The chemical problem at this site is to cover exposed aromatic rings while satisfying the polar and charged groups that lie among them, mostly on loops. The target is a DUF995 domain-containing protein from Burkholderiaceae, possibly a single domain of it, and the binder is an 88-residue minibinder. All structures here are predictions, and every gain or loss in binding is computed from them rather than measured.

Target: MIGVLLLAGAALAQTSPANKPIESTHRAGPNGLEGWIESYPFEDGQSYPTTLVIAQGRYVIRRIKGDPFVWRWMFWENGKQVAYQTGSLHFNLWCVLVDIPSGRELAHHDCYRELADDAPAWVKSLQDAR

Starting binder: MSSDRSAFSLQEIRFLFRALEKADEDKRKQILENALDYLEDELESGEFEDEREERRAIRLYAALRALLRAVDDEDFDEYLRAFRRMFR

Predicted structure:
């Protein structure tokens, strides 16, 4: 009974995978990479795109959670990096660049408004991505 | 073509109120102005899936206008909580 608290953490981890998300079309990238969006159901009965999944071969190597949503995304720098939009399209949208091997955020840029002409190339490219 | 959601969903409204709760005054003003600009375009277009969505957008618009007028009020959090309950 008492050991349950530590095992309850493990048991909760065991039960969390029962909820299956809706997957977008998987997009192939360089070097055997692929990526897709997972959308999860919310209380209003709709599914929302919350997670960008990056895999290589048969292994998921990154799961990037939006704050709270992920919209457009693309591979960058020949698959060393991934760029994605997060937030709300209605009032607050950020573009984020992540190093895939480390998972570290490399840069972010406000992308809610029209981009300045001198905005970074990866931000401009992400604006046209699917 | 439309890669974006057109109307504020309930979850996006909850995110909006949470973002306003966490933000300082300058960020609150930016968020409110952005959301109001979007809602004005949405309401003028009339491109709602149903009447319930349109009524929700009208109610949200009125609430956000009131919040923007009170953005520098020390009681902002009280107003925010009151309006948030209207959208539960």
């Amino acid at each position: 009974m008492i050991g349950v608290l530590l095992l309850a953490g493990a048991a909760l981890a065991q039960t969390s995978p029962a909820n299956k998300p809706i997957e977008s079309t998987h997009r192939a990238g360089p070097n055997g990479l692929e990526g897709w969006i997972e959308s999860y159901p919310f209380e209003d009965g709709q599914s929302y795109p919350t997670t960008l999944v990056i895999a290589q071969g048969r292994y998921v190597i990154r799961r990037i959670k939006g704050d709270p949503f992920v919209w457009r995304w693309m591979f960058w720098e020949n698959g060393k990096q991934v760029a994605y939009q997060t937030g709300s399209l209605h009032f607050n949208l950020w573009c984020v660049l992540v190093d895939i091997p480390s998972g570290r955020e490399l840069a972010h840029h406000d992308c809610y408004r029209e981009l300045a002409d001198d905005a970074p190339a990866w931000v401009k490219s992400l604006q046209d991505a699917r | 073509m439309s890669s974006d959601r057109s109307a504020f969903s309930l979850q996006e409204i909850r995110f909006l109120f949470r973002a306003l709760e966490k933000a300082d005054e300058d960020k609150r003003k930016q968020i409110l102005e952005n959301a109001l600009d979007y809602l004005e375009d949405e309401l003028e277009s009339g491109e709602f899936e149903d009447e319930r969505e349109e009524r929700r957008a009208i109610r949200l618009y009125a609430a956000l206008r009131a919040l923007l007028r009170a953005v520098d009020d020390e009681d902002f959090d009280e107003y925010l909580r009151a309006f948030r309950r209207m959208f539960r």

Initially, the binder's first helix and the loop before it reach the target's Phe42, Glu43, Tyr48 and Pro68, and both the first and second helices meet the target loop carrying His90 and Phe91. Each mutant is compared with the reference, the best design up to that point, and changes carry forward only when a mutant replaces it.

Phe8Val is disfavored by the calculation. The binder's loop phenylalanine lies against the target's His90 and Phe91, whereas the valine mutant cannot be placed reliably. A short, branched side chain probably lacks the reach to cover both rings.

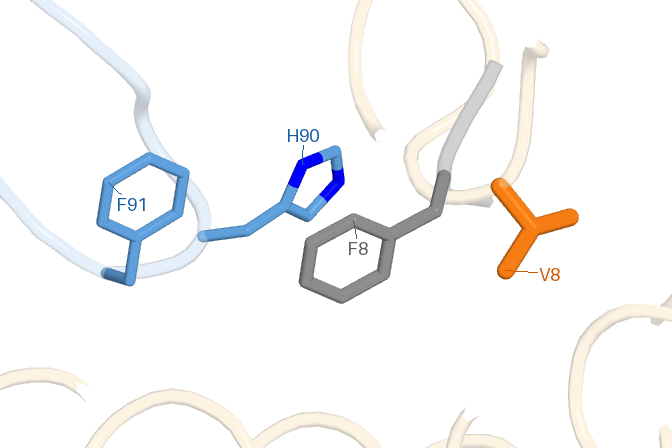
Phe8Val laid onto the reference pose near His90 and Phe91, with the old side chain gray, the new one orange and target residues blue. The close-ups each come from a single predicted structure, whose polar contacts are dashed; the text goes by what most predictions agree on, which may be fewer bonds.

Phe15Met with Leu16Phe ranks far worse. The binder's Phe15 spans the target's Asp67, Pro68, Gly87, Ser88 and Phe91, and Leu16 also meets Phe91. No dependable complex is predicted for the pair, so losing one ring, crowding in another, or both could be responsible.

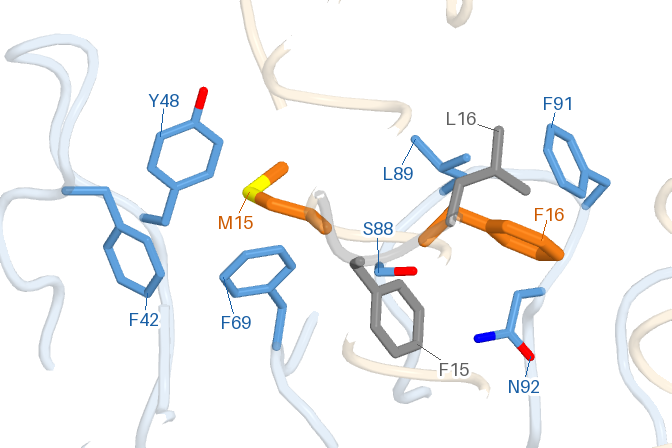
Phe15Met and Leu16Phe with target residues including Phe69, Ser88 and Phe91.

Phe15Tyr is expected to enhance affinity and becomes the reference. The ring leaves the target's Asp67 but stays against Pro68, Gly87, Ser88 and Phe91, and now hydrogen-bonds to Asn92. The added hydroxyl seems to suit this partly polar surface. Elsewhere, the binder's Glu12 gains a hydrogen bond to Ser88, Lys27 a salt bridge with Asp110, and Ile31 a contact with Asn92.

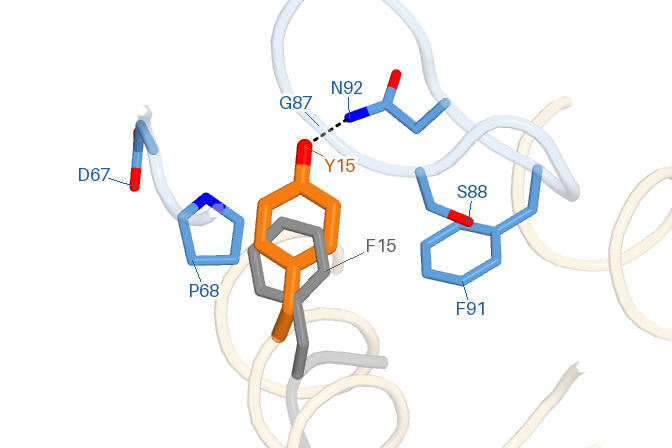
Phe15Tyr with the target's Asp67, Pro68, Gly87, Ser88, Phe91 and Asn92.

With Arg14Tyr and Tyr38Asn, the modelled interaction gets weaker. Position 14 trades a salt bridge with the target's Glu43 for a glancing contact with Phe42, while Asn38 still meets His90. The binder shifts, gaining contacts with His90, Asp44 and Phe69 but losing the links from its Glu12 to Ser88 and its Lys27 to Asn92 and Asp110. Neither change can be singled out.

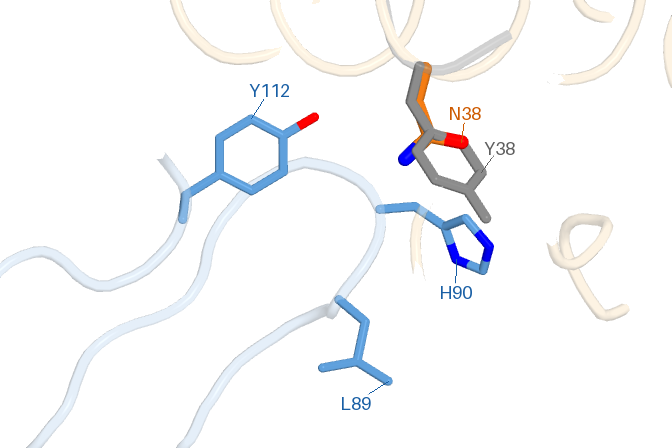
Tyr38Asn near the target's Leu89, His90 and Tyr112, with the old binder laid onto the new pose.

Ile31Tyr with Tyr38Asn is much less likely to bind, by the model, and yields no reliable arrangement. In the reference, Ile31 rests on the target's Phe91 and Asn92, and Tyr38 on His90. Tyrosine may be too bulky at 31, although its effect is not separated from that of Asn38.

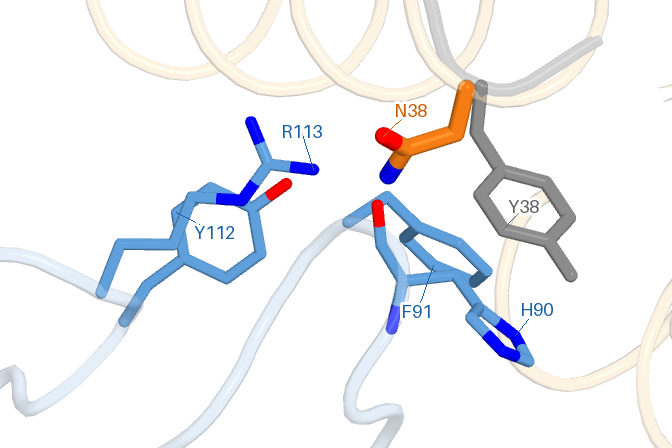
Tyr38Asn laid onto the reference pose near the target's His90, Phe91 and Tyr112.

The calculation strongly disfavors Gln11His with Ile31Thr. The binder's Gln11 lies against the target's Phe42 and Tyr48, so both changes alter contacts with aromatic rings, and the docking becomes uncertain. Threonine offers Phe91 less nonpolar surface, but histidine may equally be the cause.

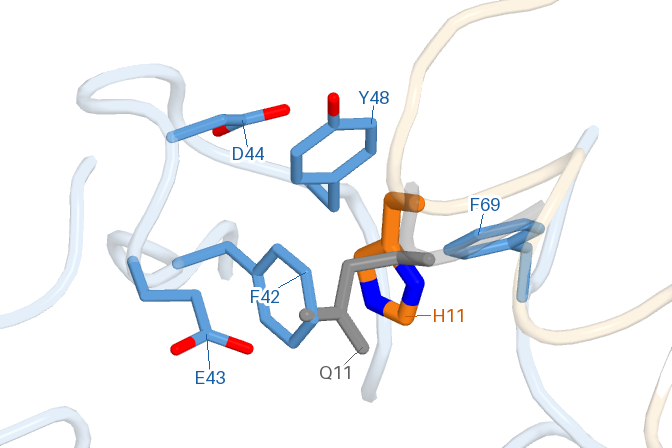
Gln11His with the target's Phe42, Tyr48 and Phe69.

Glu12Tyr is expected to reduce affinity sharply. The binder's glutamate hydrogen-bonds to the target's Ser88 and His90 while lying against Phe91. The tyrosine mutant has no settled binding mode, suggesting that a large ring cannot replace a carboxylate able to accept both bonds.

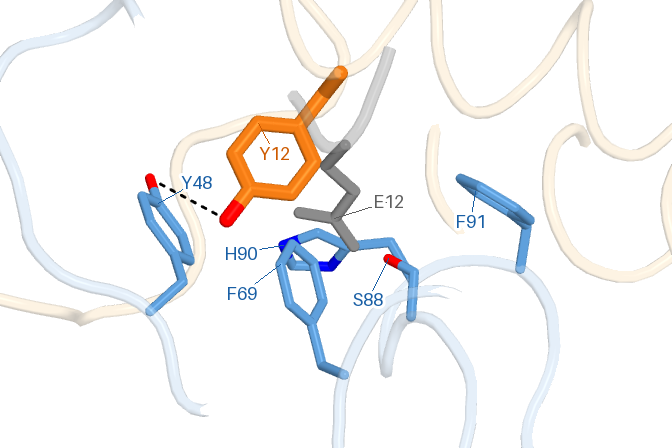
Glu12Tyr with the target's Ser88, His90 and Phe91.

Glu12Phe with Lys22Met ranks much worse, and its placement is unresolved. The binder's Lys22 has no steady target contact, so suspicion falls on phenylalanine, whose side chain cannot hydrogen-bond to the target's Ser88 or His90.

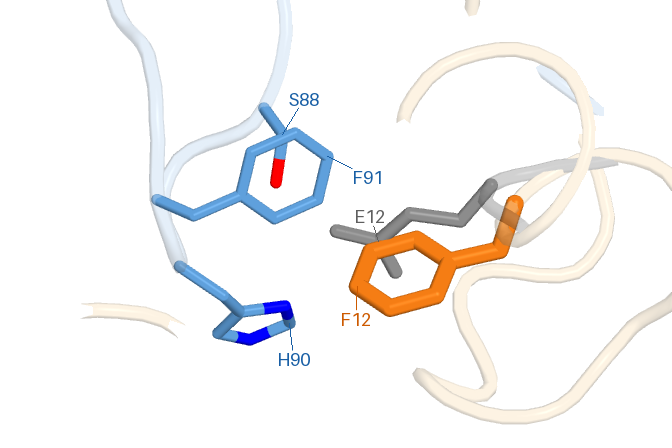
Glu12Phe laid onto the reference pose near the target's Ser88, His90 and Phe91.

For Gln11Phe with Glu12Gly, the modelled interaction gets far weaker and no trustworthy pose emerges. The pair puts a large ring where glutamine meets the target's Phe42 and Tyr48, and removes the carboxylate serving Ser88 and His90. Glycine may also loosen the helix, but the contributions cannot be separated.

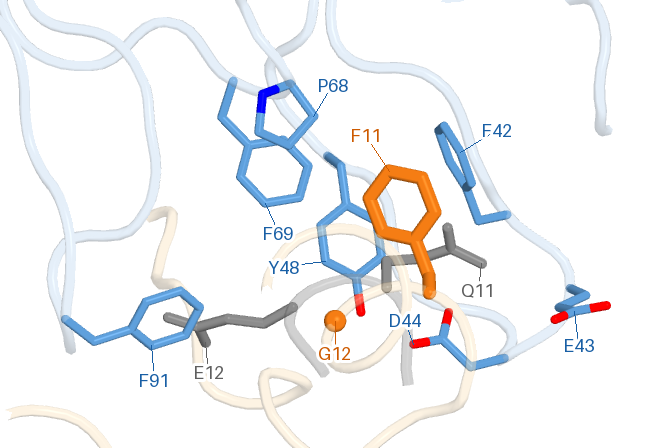
Gln11Phe and Glu12Gly with the target's Phe42, Tyr48, Phe69 and Phe91.

Ser9Ala with Ala35Met ranks about the same and is not retained. Position 9 loses its hydrogen bond to the target's Tyr48 but still touches the ring, and methionine meets Phe91 as alanine does. The binder's Tyr15 gains contact with Asp67, while Phe8 leaves Phe91 and Gln11 leaves Tyr48. Both positions appear tolerant, unless their effects cancel.

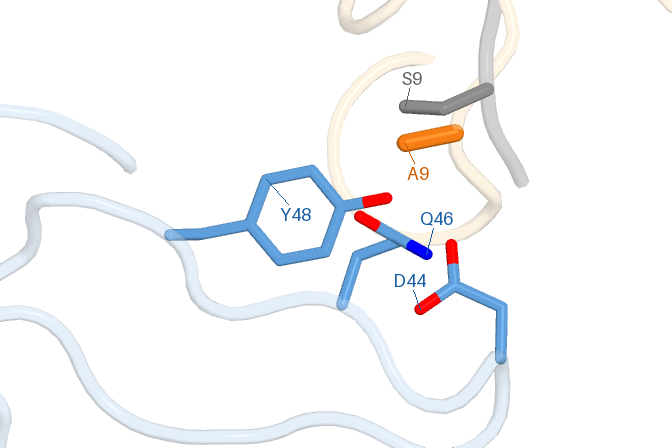
Ser9Ala with the target's Asp44, Gln46 and Tyr48.

Asn34Tyr is strongly disfavored by the calculation. Tyrosine still meets the target's Phe91 and Tyr112 but lacks asparagine's hydrogen bond to the Phe91 backbone. The binder's Lys27 also loses Asn92 and Asp110, and Ile31 loses Asn92. The small amide probably helps hold the second helix in register.

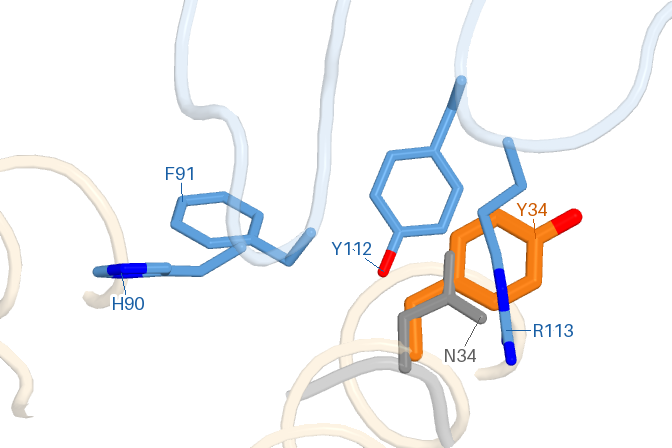
Asn34Tyr with the target's His90, Phe91 and Tyr112.

Asn34Pro makes binding far less likely, by the model, which finds no convincing complex. Proline cannot donate the hydrogen bond to the backbone of the target's Phe91, and within a helix it may also distort the binder.

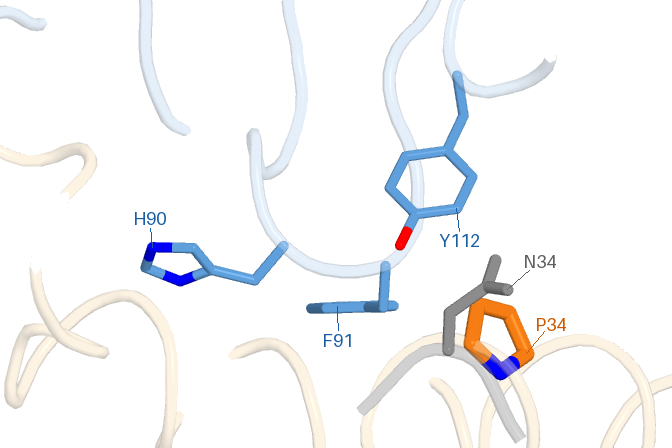
Asn34Pro with the target's His90, Phe91 and Tyr112.

Gln11Leu is expected to reduce affinity greatly. Leucine might seem a natural partner for the target's Phe42 and Tyr48, which glutamine touches, yet the mutant cannot be positioned with confidence. Nonpolar character alone is apparently insufficient here, and shape may matter more.

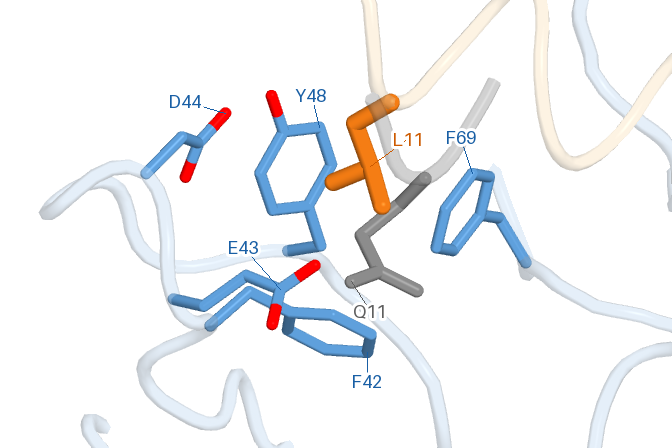
Gln11Leu with the target's Phe42, Tyr48 and Phe69.

Ala7Leu with Tyr38Leu ranks far worse. Leu7 rests on the target's His90, which alanine only grazes, and Leu38 keeps the His90 contact made by tyrosine. These contacts do not explain the decline. Every mutant lacking Tyr38 falls behind, but each carries a second change.

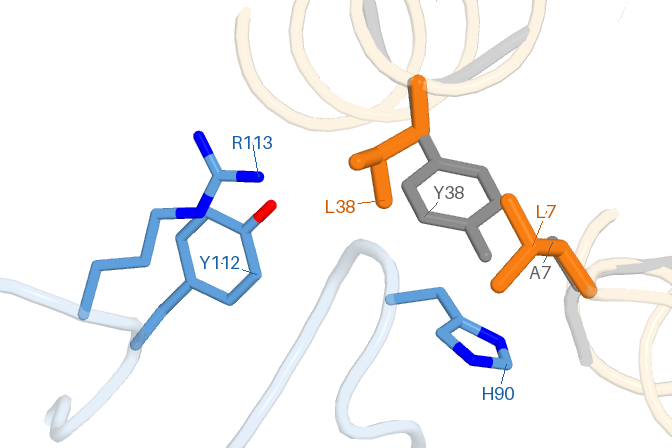
Ala7Leu and Tyr38Leu near the target's His90 and Tyr112, with the old binder laid onto the new pose.

With Ala19Asn, the modelled interaction gets much weaker. Asparagine turns a marginal contact with the target's Asn92 into a hydrogen bond, and the binder's Tyr15 gains one to the Asp67 backbone. However, Lys27 loses its salt bridge with Asp110, Ile31 leaves Asn92 and Ala35 leaves Phe91. The new bonds seem to come at the expense of the second helix's fit.

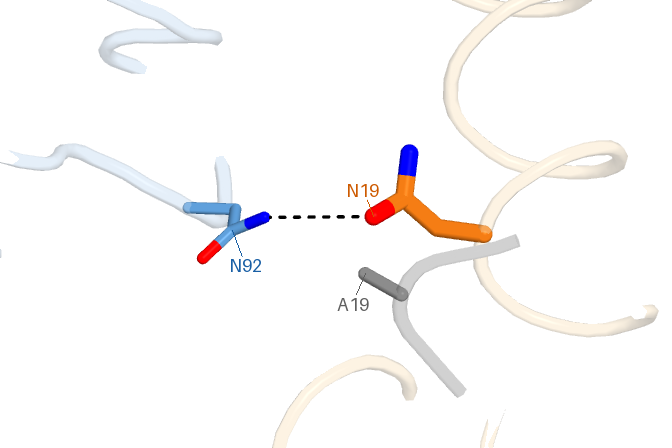
Ala19Asn with the target's Asn92.

Tyr15Trp is heavily disfavored by the calculation, leaving the binder's placement uncertain. Tyrosine fits against the target's Pro68, Gly87, Ser88 and Phe91 while bonding to Asn92. The broader indole probably exceeds this space, and it has no equivalent hydroxyl.

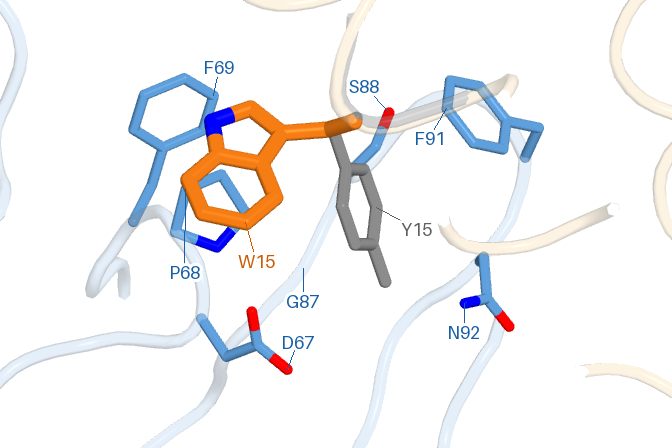
Tyr15Trp laid onto the reference pose near the target's Pro68, Gly87, Ser88, Phe91 and Asn92.

Gln11Pro is much more likely to bind, by the model, and becomes the reference, keeping Tyr15. Proline preserves the contacts with the target's Phe42 and Tyr48 and adds Phe69, while the binder's Tyr15 regains Asp67. Its compact ring may nest among the three aromatics in a way that leucine, histidine and phenylalanine do not. Unlike position 34, this one lies near the start of a helix, where proline is generally well accommodated.

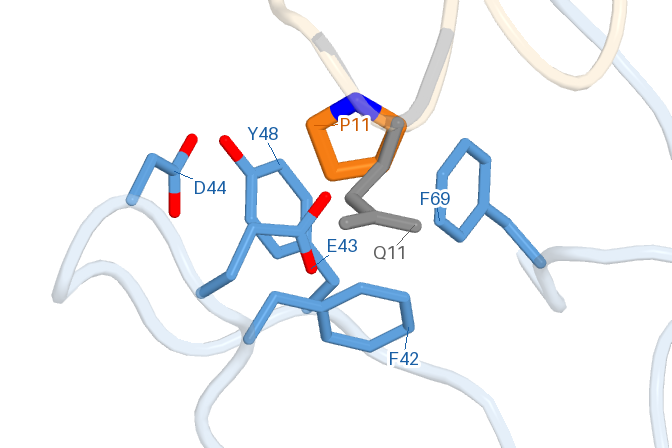
Gln11Pro with the target's Phe42, Tyr48 and Phe69.

Leu10Ile with Arg14Tyr ranks better, and both changes join the reference. Leucine only brushes the target's Glu43 and Asp44, whereas isoleucine rests on Phe42 and Asp44. Tyr14 gives up the Glu43 salt bridge and now lies properly against Phe42, which it only grazes in the earlier Gln11 background with Asn38. Covering Phe42 may outweigh an exposed ion pair, though neither change is tested alone.

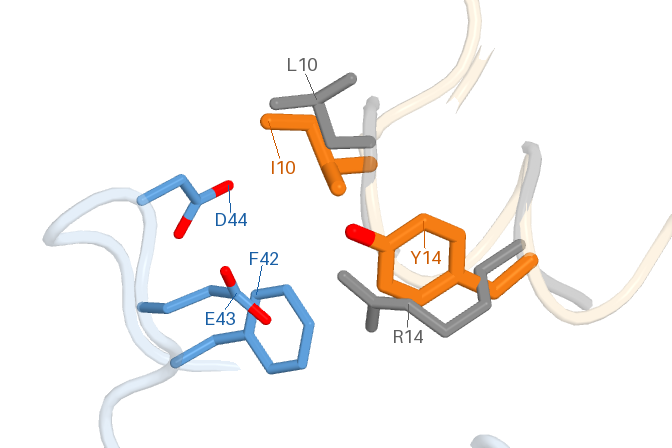
Leu10Ile and Arg14Tyr with the target's Phe42, Glu43 and Asp44.

Ser6Lys leaves the predicted affinity essentially unchanged and is not adopted. Serine in this binder loop has no steady target contact, and lysine only skims the target's His90, consistent with a position outside the main interface.

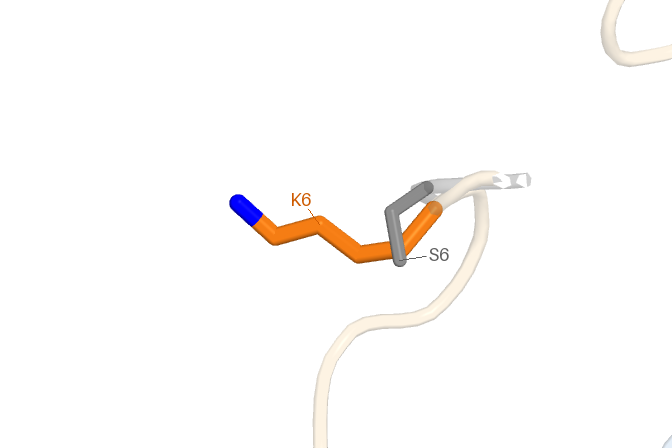
Ser6Lys, with no target residue close enough to be drawn.

The best design overall carries Leu10Ile, Gln11Pro, Arg14Tyr and Phe15Tyr. It ranks far better than the starting binder, and its interface is predicted with confidence.

Final binder: MSSDRSAFSIPEIYYLFRALEKADEDKRKQILENALDYLEDELESGEFEDEREERRAIRLYAALRALLRAVDDEDFDEYLRAFRRMFR

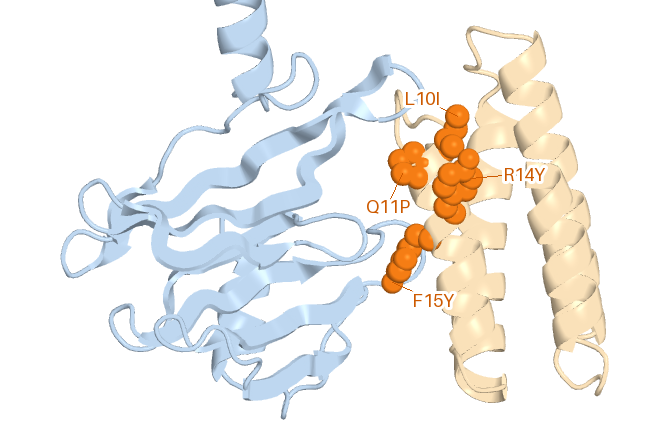
The final complex, with the target pale blue, the binder pale orange and side chains that differ from the start as orange spheres.

The predictions favor a binder that covers two aromatic regions with closely fitted side chains. At the target's Phe42, Tyr48 and Phe69, they favor proline at binder position 11, supported by Ile10 and Tyr14 as a pair. Around the target's His90 and Phe91, they favor an aromatic ring at 8 and tyrosine at 15, which also reaches Asn92. The binder's Leu16, Ile31 and Tyr38 complete this surface and are best kept, although none is tested alone.

The favored polar anchors are the binder's Glu12 to the target's Ser88 and His90, Asn34 to the Phe91 backbone, and Lys27 to Asn92 and Asp110. The binder's Arg18 also pairs with Asp67, but is untested. Positions 6, 9 and 35 appear more permissive. The calculations argue against valine at 8, leucine at 11, aromatic rings at 12, tryptophan at 15, asparagine at 19, and tyrosine or proline at 34. At this site, added bulk or an extra hydrogen bond is not expected to help if it displaces the existing anchors.